# Editing a nanobody against an arrestin-like domain

A site built mostly of β-strands poses a mixed chemical problem: a binder has to cover nonpolar side chains while accommodating charged neighbours and exposed backbone groups. Here that site belongs to an arrestin-like N-terminal domain-containing protein from Thermoplasmata. All structures and binding outcomes below are computed predictions, not experimental findings.

Target sequence: MGLFGAQKIVLNLERYDYKPGDTIKGTVTLQLKKPINARRLEVGLIGRKIQQQSGIRVGMSSSPYKSGYQKTTEYRTIYDFRIPLGVEQEYLAGLFPFKIKIPTTILQGEVLPEGGVAADVNVPKALGGVPSRIEWMIVARLDVPLKLDVSASQKIALS

Starting nanobody: QVQLQESGGGLVQAGGSLRLSCAASGSISDIDAMGWYRQAPGKEREQVAGISSSGTRFYADSVKGRFTISRDNDTVYLQMNSLKPEDTAVYYCAAMYNEFSSAEGNKTYWGQGTQVTVSS

Predicted starting complex, target first:
Amino acid sequence: MGLFGAQKIVLNLERYDYKPGDTIKGTVTLQLKKPINARRLEVGLIGRKIQQQSGIRVGMSSSPYKSGYQKTTEYRTIYDFRIPLGVEQEYLAGLFPFKIKIPTTILQGEVLPEGGVAADVNVPKALGGVPSRIEWMIVARLDVPLKLDVSASQKIALS
Amino acid sequence: QVQLQESGGGLVQAGGSLRLSCAASGSISDIDAMGWYRQAPGKEREQVAGISSSGTRFYADSVKGRFTISRDNDTVYLQMNSLKPEDTAVYYCAAMYNEFSSAEGNKTYWGQGTQVTVSS
Repeated sequence: MGLFGAQKIVLNLERYDYKPGDTIKGTVTLQLKKPINARRLEVGLIGRKIQQQSGIRVGMSSSPYKSGYQKTTEYRTIYDFRIPLGVEQEYLAGLFPFKIKIPTTILQGEVLPEGGVAADVNVPKALGGVPSRIEWMIVARLDVPLKLDVSASQKIALS
Repeated sequence: QVQLQESGGGLVQAGGSLRLSCAASGSISDIDAMGWYRQAPGKEREQVAGISSSGTRFYADSVKGRFTISRDNDTVYLQMNSLKPEDTAVYYCAAMYNEFSSAEGNKTYWGQGTQVTVSS
């Protein structure tokens, strides 16, 4: 029931554009309507590769290459760094500051997605390949075992 | 090391007001937020108000509209109006910070606590 704002977790960042080596500063604010037992409250920097793939299917016995194009959107986490803001406890409300240092090298491995061969095999555009991009985000989450997670995310620019 | 000096607690009748103060000293340039927690006997400690270094404010629902957190340099105040018996607790000042380049998370310095008692 999102209409009532009953479970509220809010991210606030000092800014939304960053470079490698910068420090991301912000706060996570909890305002839950009911206490939730969670293993931890955490915040993280997540990088996710987003790629739309097209492919030509090949018939084995007699079929030539056909117009059996598939278009799918694939997501793969390529960076995941999280820090705890709270231990296992009952959570209800609070303000939790955080700082996350962005490694100076964070984009050096990620530059390769356009010219590299991460596990997702980049196909040149002339062969039906499509461009890929990386979304960067801050994610705050109450880690609730096997049940409802309470989370919030905020896109950032990292270049 | 951060040192926190609290003052302003005491006994007050329901409907009354108190103002808590918390002065921070020592290595205070690294503090990312300050605030107030309270703990009543037999209950868990809860954050009632907080203020970040960037000015973001937090209030628990139970005190919203009655309590006001403010900051003047290294001192944080909690103005508590329209006090109720259920506000009776030990109130703790807290200073929170994160270490750079660390996955260890937040660290908190605590004051010694000041008793607030609200009688009917």

Numbering is sequential along each chain and follows no antibody scheme.

In the starting model, binder Phe58 in CDR2 lies across target Thr29, Gln31, Ala93, Gly94 and Leu95. Binder Asp32, Ala33 and Met96 gather around target Pro97, and Asp32 also forms a salt bridge with target Lys99. Each design edits the parent, meaning the best nanobody so far.

## Design 1: Ser52→Tyr

According to the prediction, the Ser52→Tyr variant binds far worse than the parent. The serine, in CDR2, only grazes target Thr27 and Leu95, and with tyrosine the binder has no reliable placement. A large ring may not fit in this space. The parent stays.

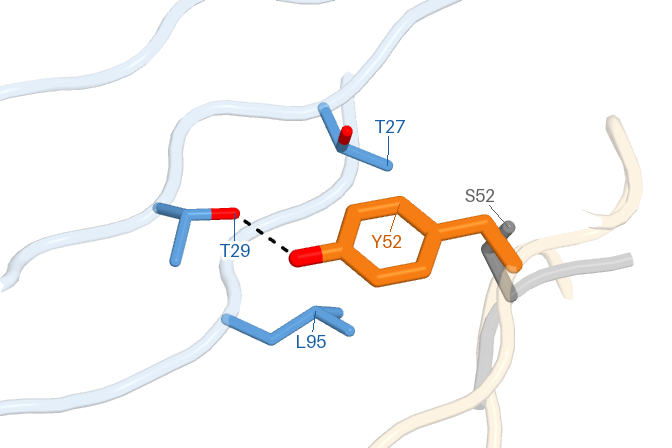
Ser52→Tyr, with the old side chain in gray, the new one in orange, and target Thr27, Thr29 and Leu95 in blue. In every panel, a dashed line is a polar contact in that particular model; the discussion ignores those that don't recur across predictions.

## Design 2: Thr56→Val + Tyr97→Val

With Thr56→Val + Tyr97→Val, predicted engagement with the target intensifies. In CDR2, threonine brushes target Asn12, Thr27 and Leu95, whereas valine, with a methyl in place of the hydroxyl, settles against Asn12. Binder position 97 in CDR3 has no lasting target contact before or after. Closer packing is a plausible cause, but an indirect CDR3 effect cannot be excluded. Both edits carry forward.

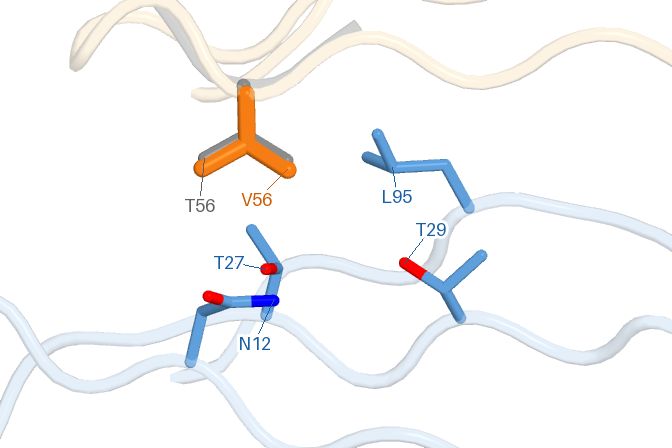
Thr56→Val beside target Asn12, Thr27, Thr29 and Leu95.

## Design 3: Phe100→Val

With Phe100→Val, computed binding comes out stronger than for the parent. The smaller CDR3 side chain gives up target Thr23 but still rests against target Lys99 and Lys101, whose long stems offer nonpolar surface.

Binder Ser101 gains packing against target Phe81 and a backbone-to-backbone hydrogen bond with target Lys99. Binder Asn98 gains a hydrogen bond to the target Pro97 backbone, though it and binder Asn106 lose other contacts. Removing the ring seems to let the loop seat better along the strand. This design becomes the parent.

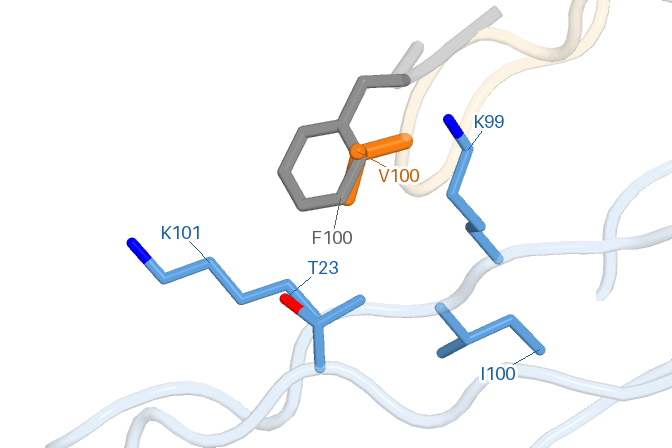
Phe100→Val beside target Thr23, Lys99, Ile100 and Lys101.

## Design 4: Ser53→Thr + Val56→Asn + Arg57→Met + Ala103→Pro

The modelled interaction of the Ser53→Thr + Val56→Asn + Arg57→Met + Ala103→Pro variant loses strength against the parent. Binder position 56 trades packing on target Asn12 for a hydrogen bond to target Thr27. In CDR3, alanine sits against target Pro84, while proline only skims Pro84 and Val87. Contacts at binder positions 53 and 57 are unchanged. Either packing loss could contribute, and none of the edits is kept.

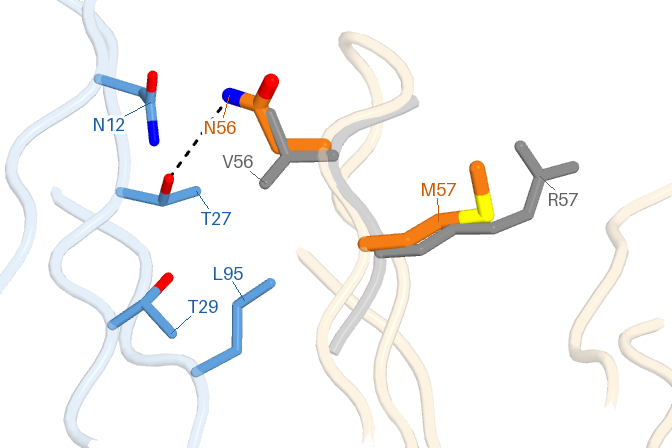
Val56→Asn + Arg57→Met beside target Asn12, Thr27, Thr29 and Leu95.

## Design 5: Arg57→Lys + Ser101→Thr

Predicted binding after Arg57→Lys + Ser101→Thr remains comparable. Lysine preserves the charge and the faint contact with target Leu95. Threonine loses the serine's packing on target Phe81 and its hydrogen bonds to the backbone of target Lys99 and Lys101. Binder Asn98 meanwhile gains contact with target Phe98 and Lys99, which may compensate. The parent is unchanged.

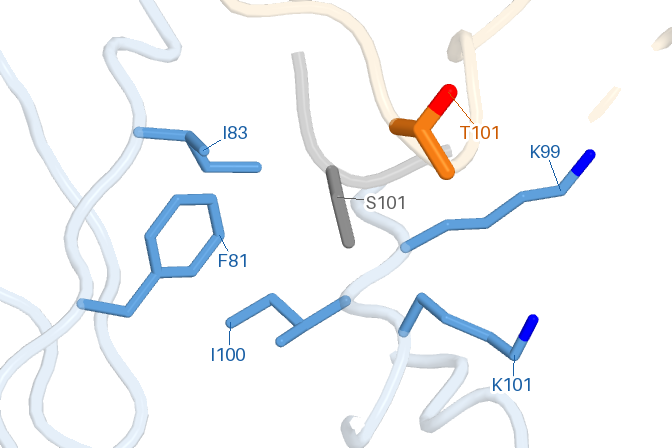
Ser101→Thr beside target Phe81, Ile83, Lys99 and Lys101.

## Design 6: Val97→Glu + Val100→Phe

The Val97→Glu + Val100→Phe variant is predicted to bind worse than the parent. Binder position 97 still makes no stable contact. The restored phenylalanine reaches target Thr23 again, but binder Asn98 lets go of target Pro97, and binder Phe58 of target Gln31. This agrees with the earlier preference for valine at position 100, although the glutamate may add its own cost. Both edits are dropped.

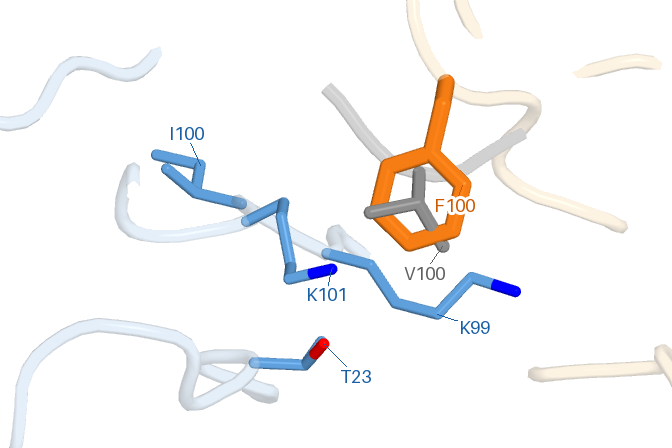
Val100→Phe beside target Thr23, Lys99, Ile100 and Lys101.

## Design 7: Ser54→His + Phe58→Leu + Asn98→Arg + Ser101→Tyr

With Ser54→His + Phe58→Leu + Asn98→Arg + Ser101→Tyr, expected engagement fades sharply. In the parent, binder Ser54 meets target Glu14, Phe58 covers the patch around target Gly94, and Asn98 and Ser101 hydrogen-bond to the target backbone. The variant yields no dependable complex. Losing the flat ring and crowding the other positions are both plausible causes that cannot be separated here. The parent stays.

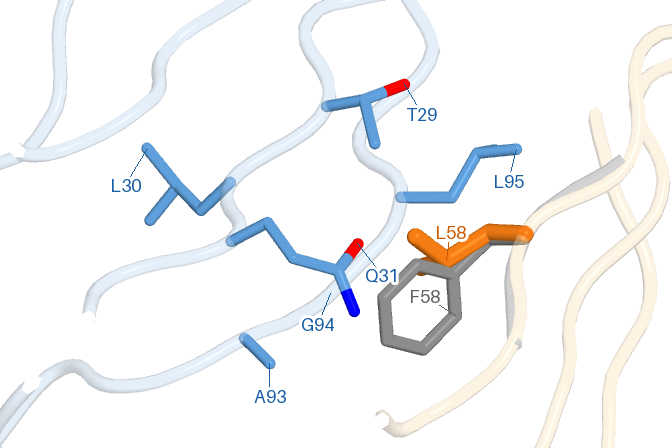
Phe58→Leu laid onto the parent's pose, beside target Thr29, Gln31, Ala93, Gly94 and Leu95.

## Design 8: Phe58→Ser + Val100→Asp + Ser102→Val + Ala103→Val

With Phe58→Ser + Val100→Asp + Ser102→Val + Ala103→Val, computed binding comes out far weaker, and the binder's placement is uncertain. Serine is too small to cover the phenylalanine's patch. Aspartate could in principle pair with target Lys99 or Lys101, but it replaces nonpolar packing with a charge that is costly to desolvate. The new valines add bulk where the parent approaches target Ile83 and Pro84. No single edit can be blamed, and none is kept.

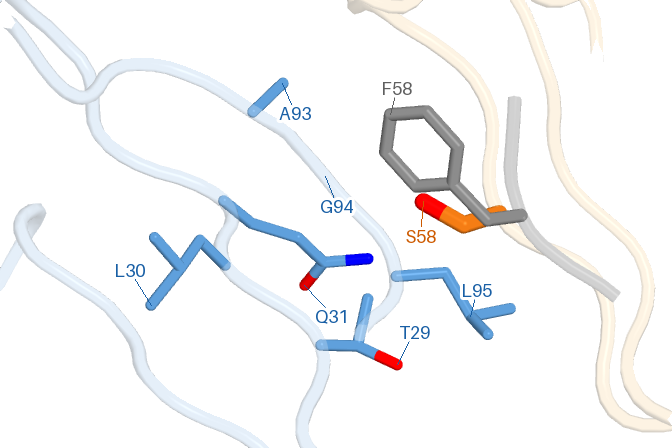
Phe58→Ser beside target Thr29, Gln31, Ala93, Gly94 and Leu95.

## Design 9: Ala33→Asn + Ser54→Arg

The modelled interaction of the Ala33→Asn + Ser54→Arg variant loses much of the parent's strength. Binder Ala33 in CDR1 rests on target Pro97, and binder Ser54 on target Glu14. Although arginine would complement that glutamate's charge, no convincing bound arrangement emerges. One or both positions may have room only for a small side chain. The parent is retained.

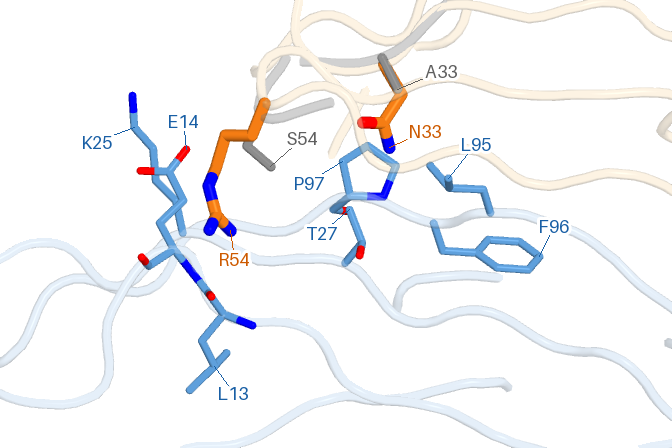
Ala33→Asn + Ser54→Arg laid onto the parent's pose, beside target Glu14, Lys25, Leu95 and Pro97.

## Design 10: Asp32→Arg + Phe58→Ser

Predicted binding after Asp32→Arg + Phe58→Ser deteriorates severely, leaving no trustworthy pose. The aspartate lies against target Pro97 and pairs with target Lys99, so arginine would put like charges together. Serine again removes the aromatic cover around target Gly94. Either change might be enough, and both are discarded.

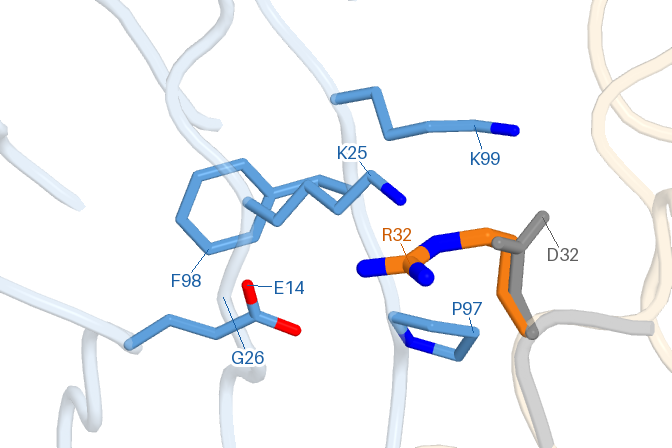
Asp32→Arg laid onto the parent's pose, beside target Glu14, Lys25, Pro97 and Lys99.

## Design 11: Ser53→Asp

According to the prediction, the Ser53→Asp variant binds about as well as the parent. This CDR2 serine has no persistent target contact. Aspartate forms a salt bridge with target Lys25 but also comes close to target Glu14, so attraction and repulsion may roughly cancel. The edit is not carried forward.

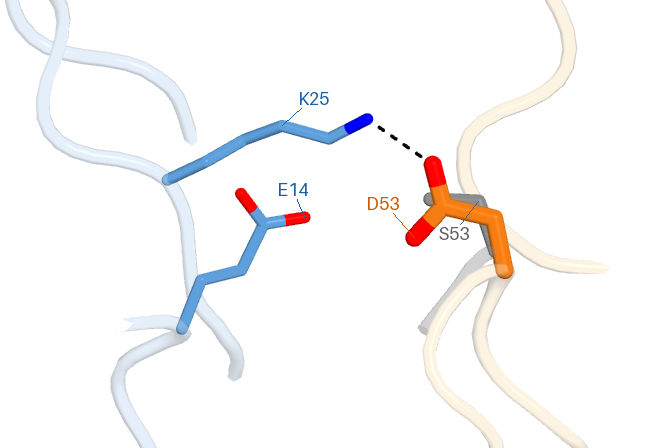
Ser53→Asp beside target Glu14 and Lys25.

## Design 12: Asn106→Leu

The Asn106→Leu variant's engagement is expected to remain steady. The parent's asparagine has no regular partner on the target. Leucine reaches from CDR3 onto nonpolar target Leu85, Phe96 and Pro97, and its backbone hydrogen-bonds to that of target Pro84. Among other shifts, however, binder Asn98 loses contacts with target Pro97 and Lys99, and binder Ser101 leaves target Phe81. These losses may offset the gain. The parent stays.

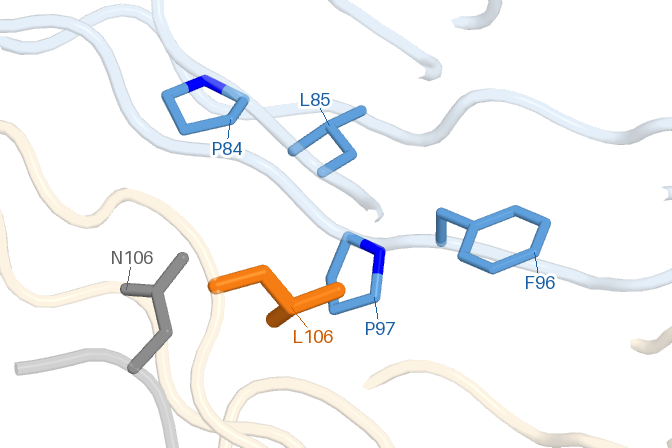
Asn106→Leu beside target Pro84, Leu85, Phe96 and Pro97.

## Design 13: Ser52→Asp

With Ser52→Asp, computed binding comes out about equal to the parent's. A glancing contact with target Thr27 and Leu95 becomes a hydrogen bond to Thr27, which may only repay the cost of stripping water from the carboxylate. The position appears to tolerate a short polar residue much better than tyrosine. Serine is retained.

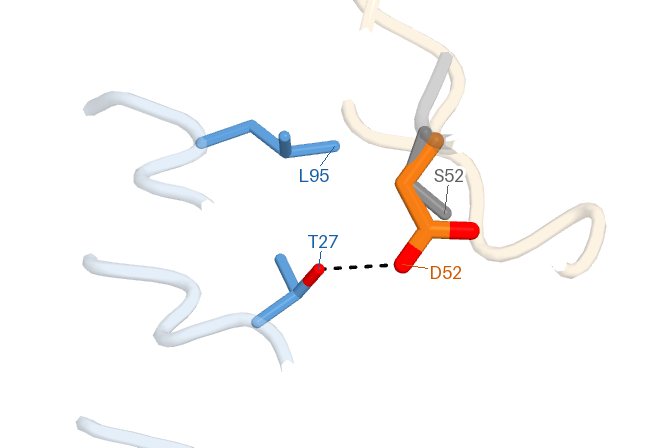
Ser52→Asp beside target Thr27 and Leu95.

## Design 14: Arg57→Thr + Asn98→Ala + Glu99→Leu + Asn106→Leu

The modelled interaction of the Arg57→Thr + Asn98→Ala + Glu99→Leu + Asn106→Leu variant gains strength over the parent. Binder Ala98 gives up the asparagine's hydrogen bonds and tucks against target Phe98 and Lys99. Binder Leu106 again covers target Leu85, Phe96 and Pro97. Binder Thr57 and Leu99 touch the target only lightly, like the residues they replace.

The loop's backbone attachment also moves: binder Gly105 bonds to target Pro84, while binder Ser101 releases target Phe81, Lys99 and Lys101. Since Asn106→Leu alone is neutral, the gain needs at least one of the other edits. Perhaps the small alanine lets the loop accommodate the leucine's packing. All four edits enter the new parent.

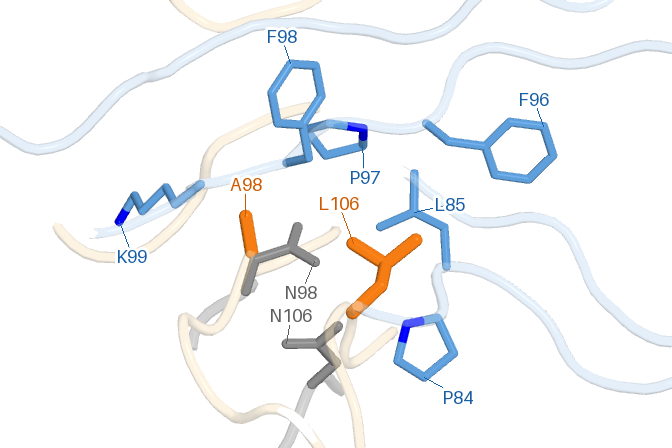
Asn98→Ala + Asn106→Leu beside target Pro84, Leu85, Phe96, Pro97, Phe98 and Lys99.

## Design 15: Gly50→Arg + Ser52→Thr + Ala98→Asn + Gly105→Ser

Predicted binding after Gly50→Arg + Ser52→Thr + Ala98→Asn + Gly105→Ser deteriorates greatly, with no well-defined complex. Binder Gly50 and Ser52 border target Leu95, where arginine may be too bulky. The CDR3 edits could disturb the alanine's fit against target Phe98 and the glycine's backbone bond to target Pro84. Their separate effects are unknown, and the parent stands.

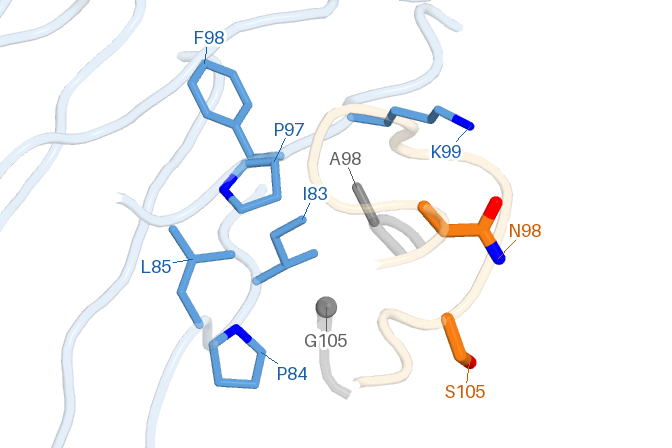
Ala98→Asn + Gly105→Ser laid onto the parent's pose, beside target Pro84, Leu85, Phe98 and Lys99.

## Design 16: Ser102→Trp + Leu106→Phe

The Ser102→Trp + Leu106→Phe variant is predicted to bind much like the parent. Tryptophan meets target Phe81 as serine does, and phenylalanine covers the same target Leu85, Phe96 and Pro97 as leucine. Binder Val100 loses touch with target Lys101. The larger rings apparently fit but find no new partners, and neither is kept.

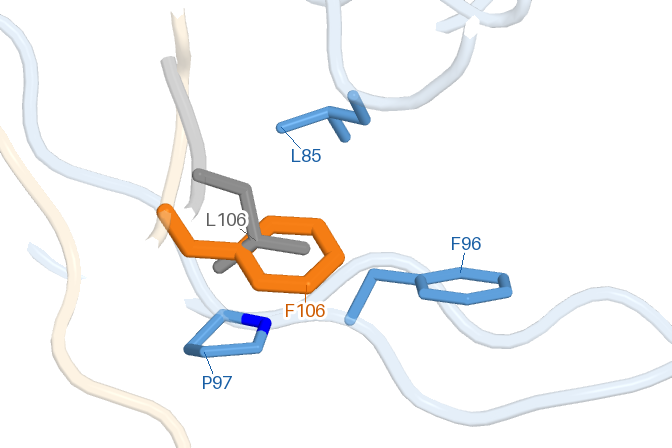
Leu106→Phe beside target Leu85, Phe96 and Pro97.

## Design 17: Ala98→Gln

With Ala98→Gln, predicted engagement fades relative to the parent. Glutamine keeps the packing on target Phe98 and Lys99, and its backbone adds a hydrogen bond to Lys99. Elsewhere, binder Gly105 loses its bond to target Pro84, and binder Val56 comes off target Leu95. The longer side chain seems to shift the binder enough to outweigh the local gain. Alanine stays.

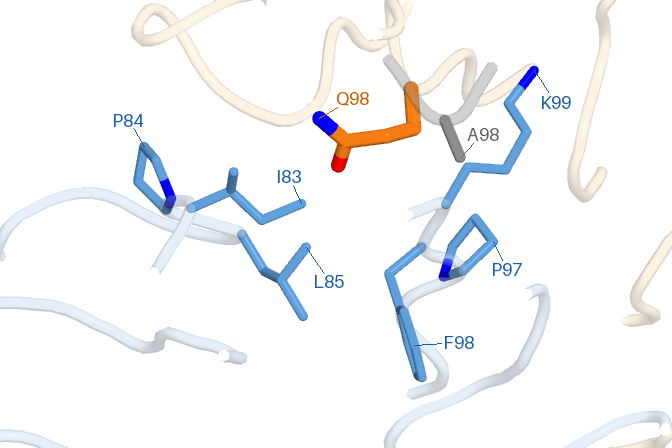
Ala98→Gln beside target Pro84, Pro97, Phe98 and Lys99.

## The resulting nanobody

Design 14 is the best overall and is predicted to bind far better than the start. It carries Thr56→Val + Arg57→Thr + Tyr97→Val + Asn98→Ala + Glu99→Leu + Phe100→Val + Asn106→Leu.

Final sequence: QVQLQESGGGLVQAGGSLRLSCAASGSISDIDAMGWYRQAPGKEREQVAGISSSGVTFYADSVKGRFTISRDNDTVYLQMNSLKPEDTAVYYCAAMVALVSSAEGLKTYWGQGTQVTVSS

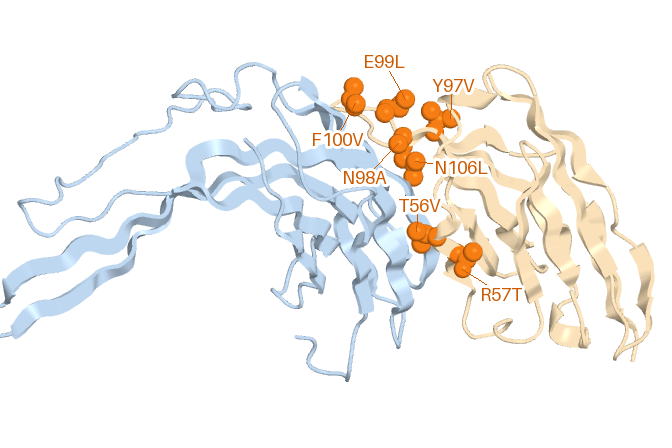
The whole final complex, with the target in pale blue, the binder in pale orange, and side chains that differ from the start as orange spheres.

## What this target wants from a binder

The predictions favor keeping the original core: an aromatic ring at binder position 58 over target Gln31 and Ala93 to Leu95, an acid at 32 facing target Lys99, and binder Ala33 and Met96 against target Pro97. Every design that alters 32, 33 or 58 fares far worse, though always alongside other edits. Binder Gln47, Tyr59 and Asp61, never edited, supply hydrogen bonds to target Leu95 or Gln31.

In CDR3, the predictions favor compact nonpolar side chains along the target strand from Phe98 to Lys101. Single edits support alanine over glutamine at binder position 98 and valine over phenylalanine at 100. Leucine or phenylalanine at 106 can cover target Leu85, Phe96 and Pro97, although leucine alone brings no net gain. Valine at 56 and glycine at 105 also belong to the favored arrangement, without being tested in isolation.

The predictions argue against a bulky ring at binder position 52 and, less directly, against enlarging 33, 50 or 54. They give no reward for an acid at 53, near both target Lys25 and Glu14, or for an added hydrogen bond at 52. On this surface, a new contact has to be weighed against the packing and backbone bonds it displaces elsewhere.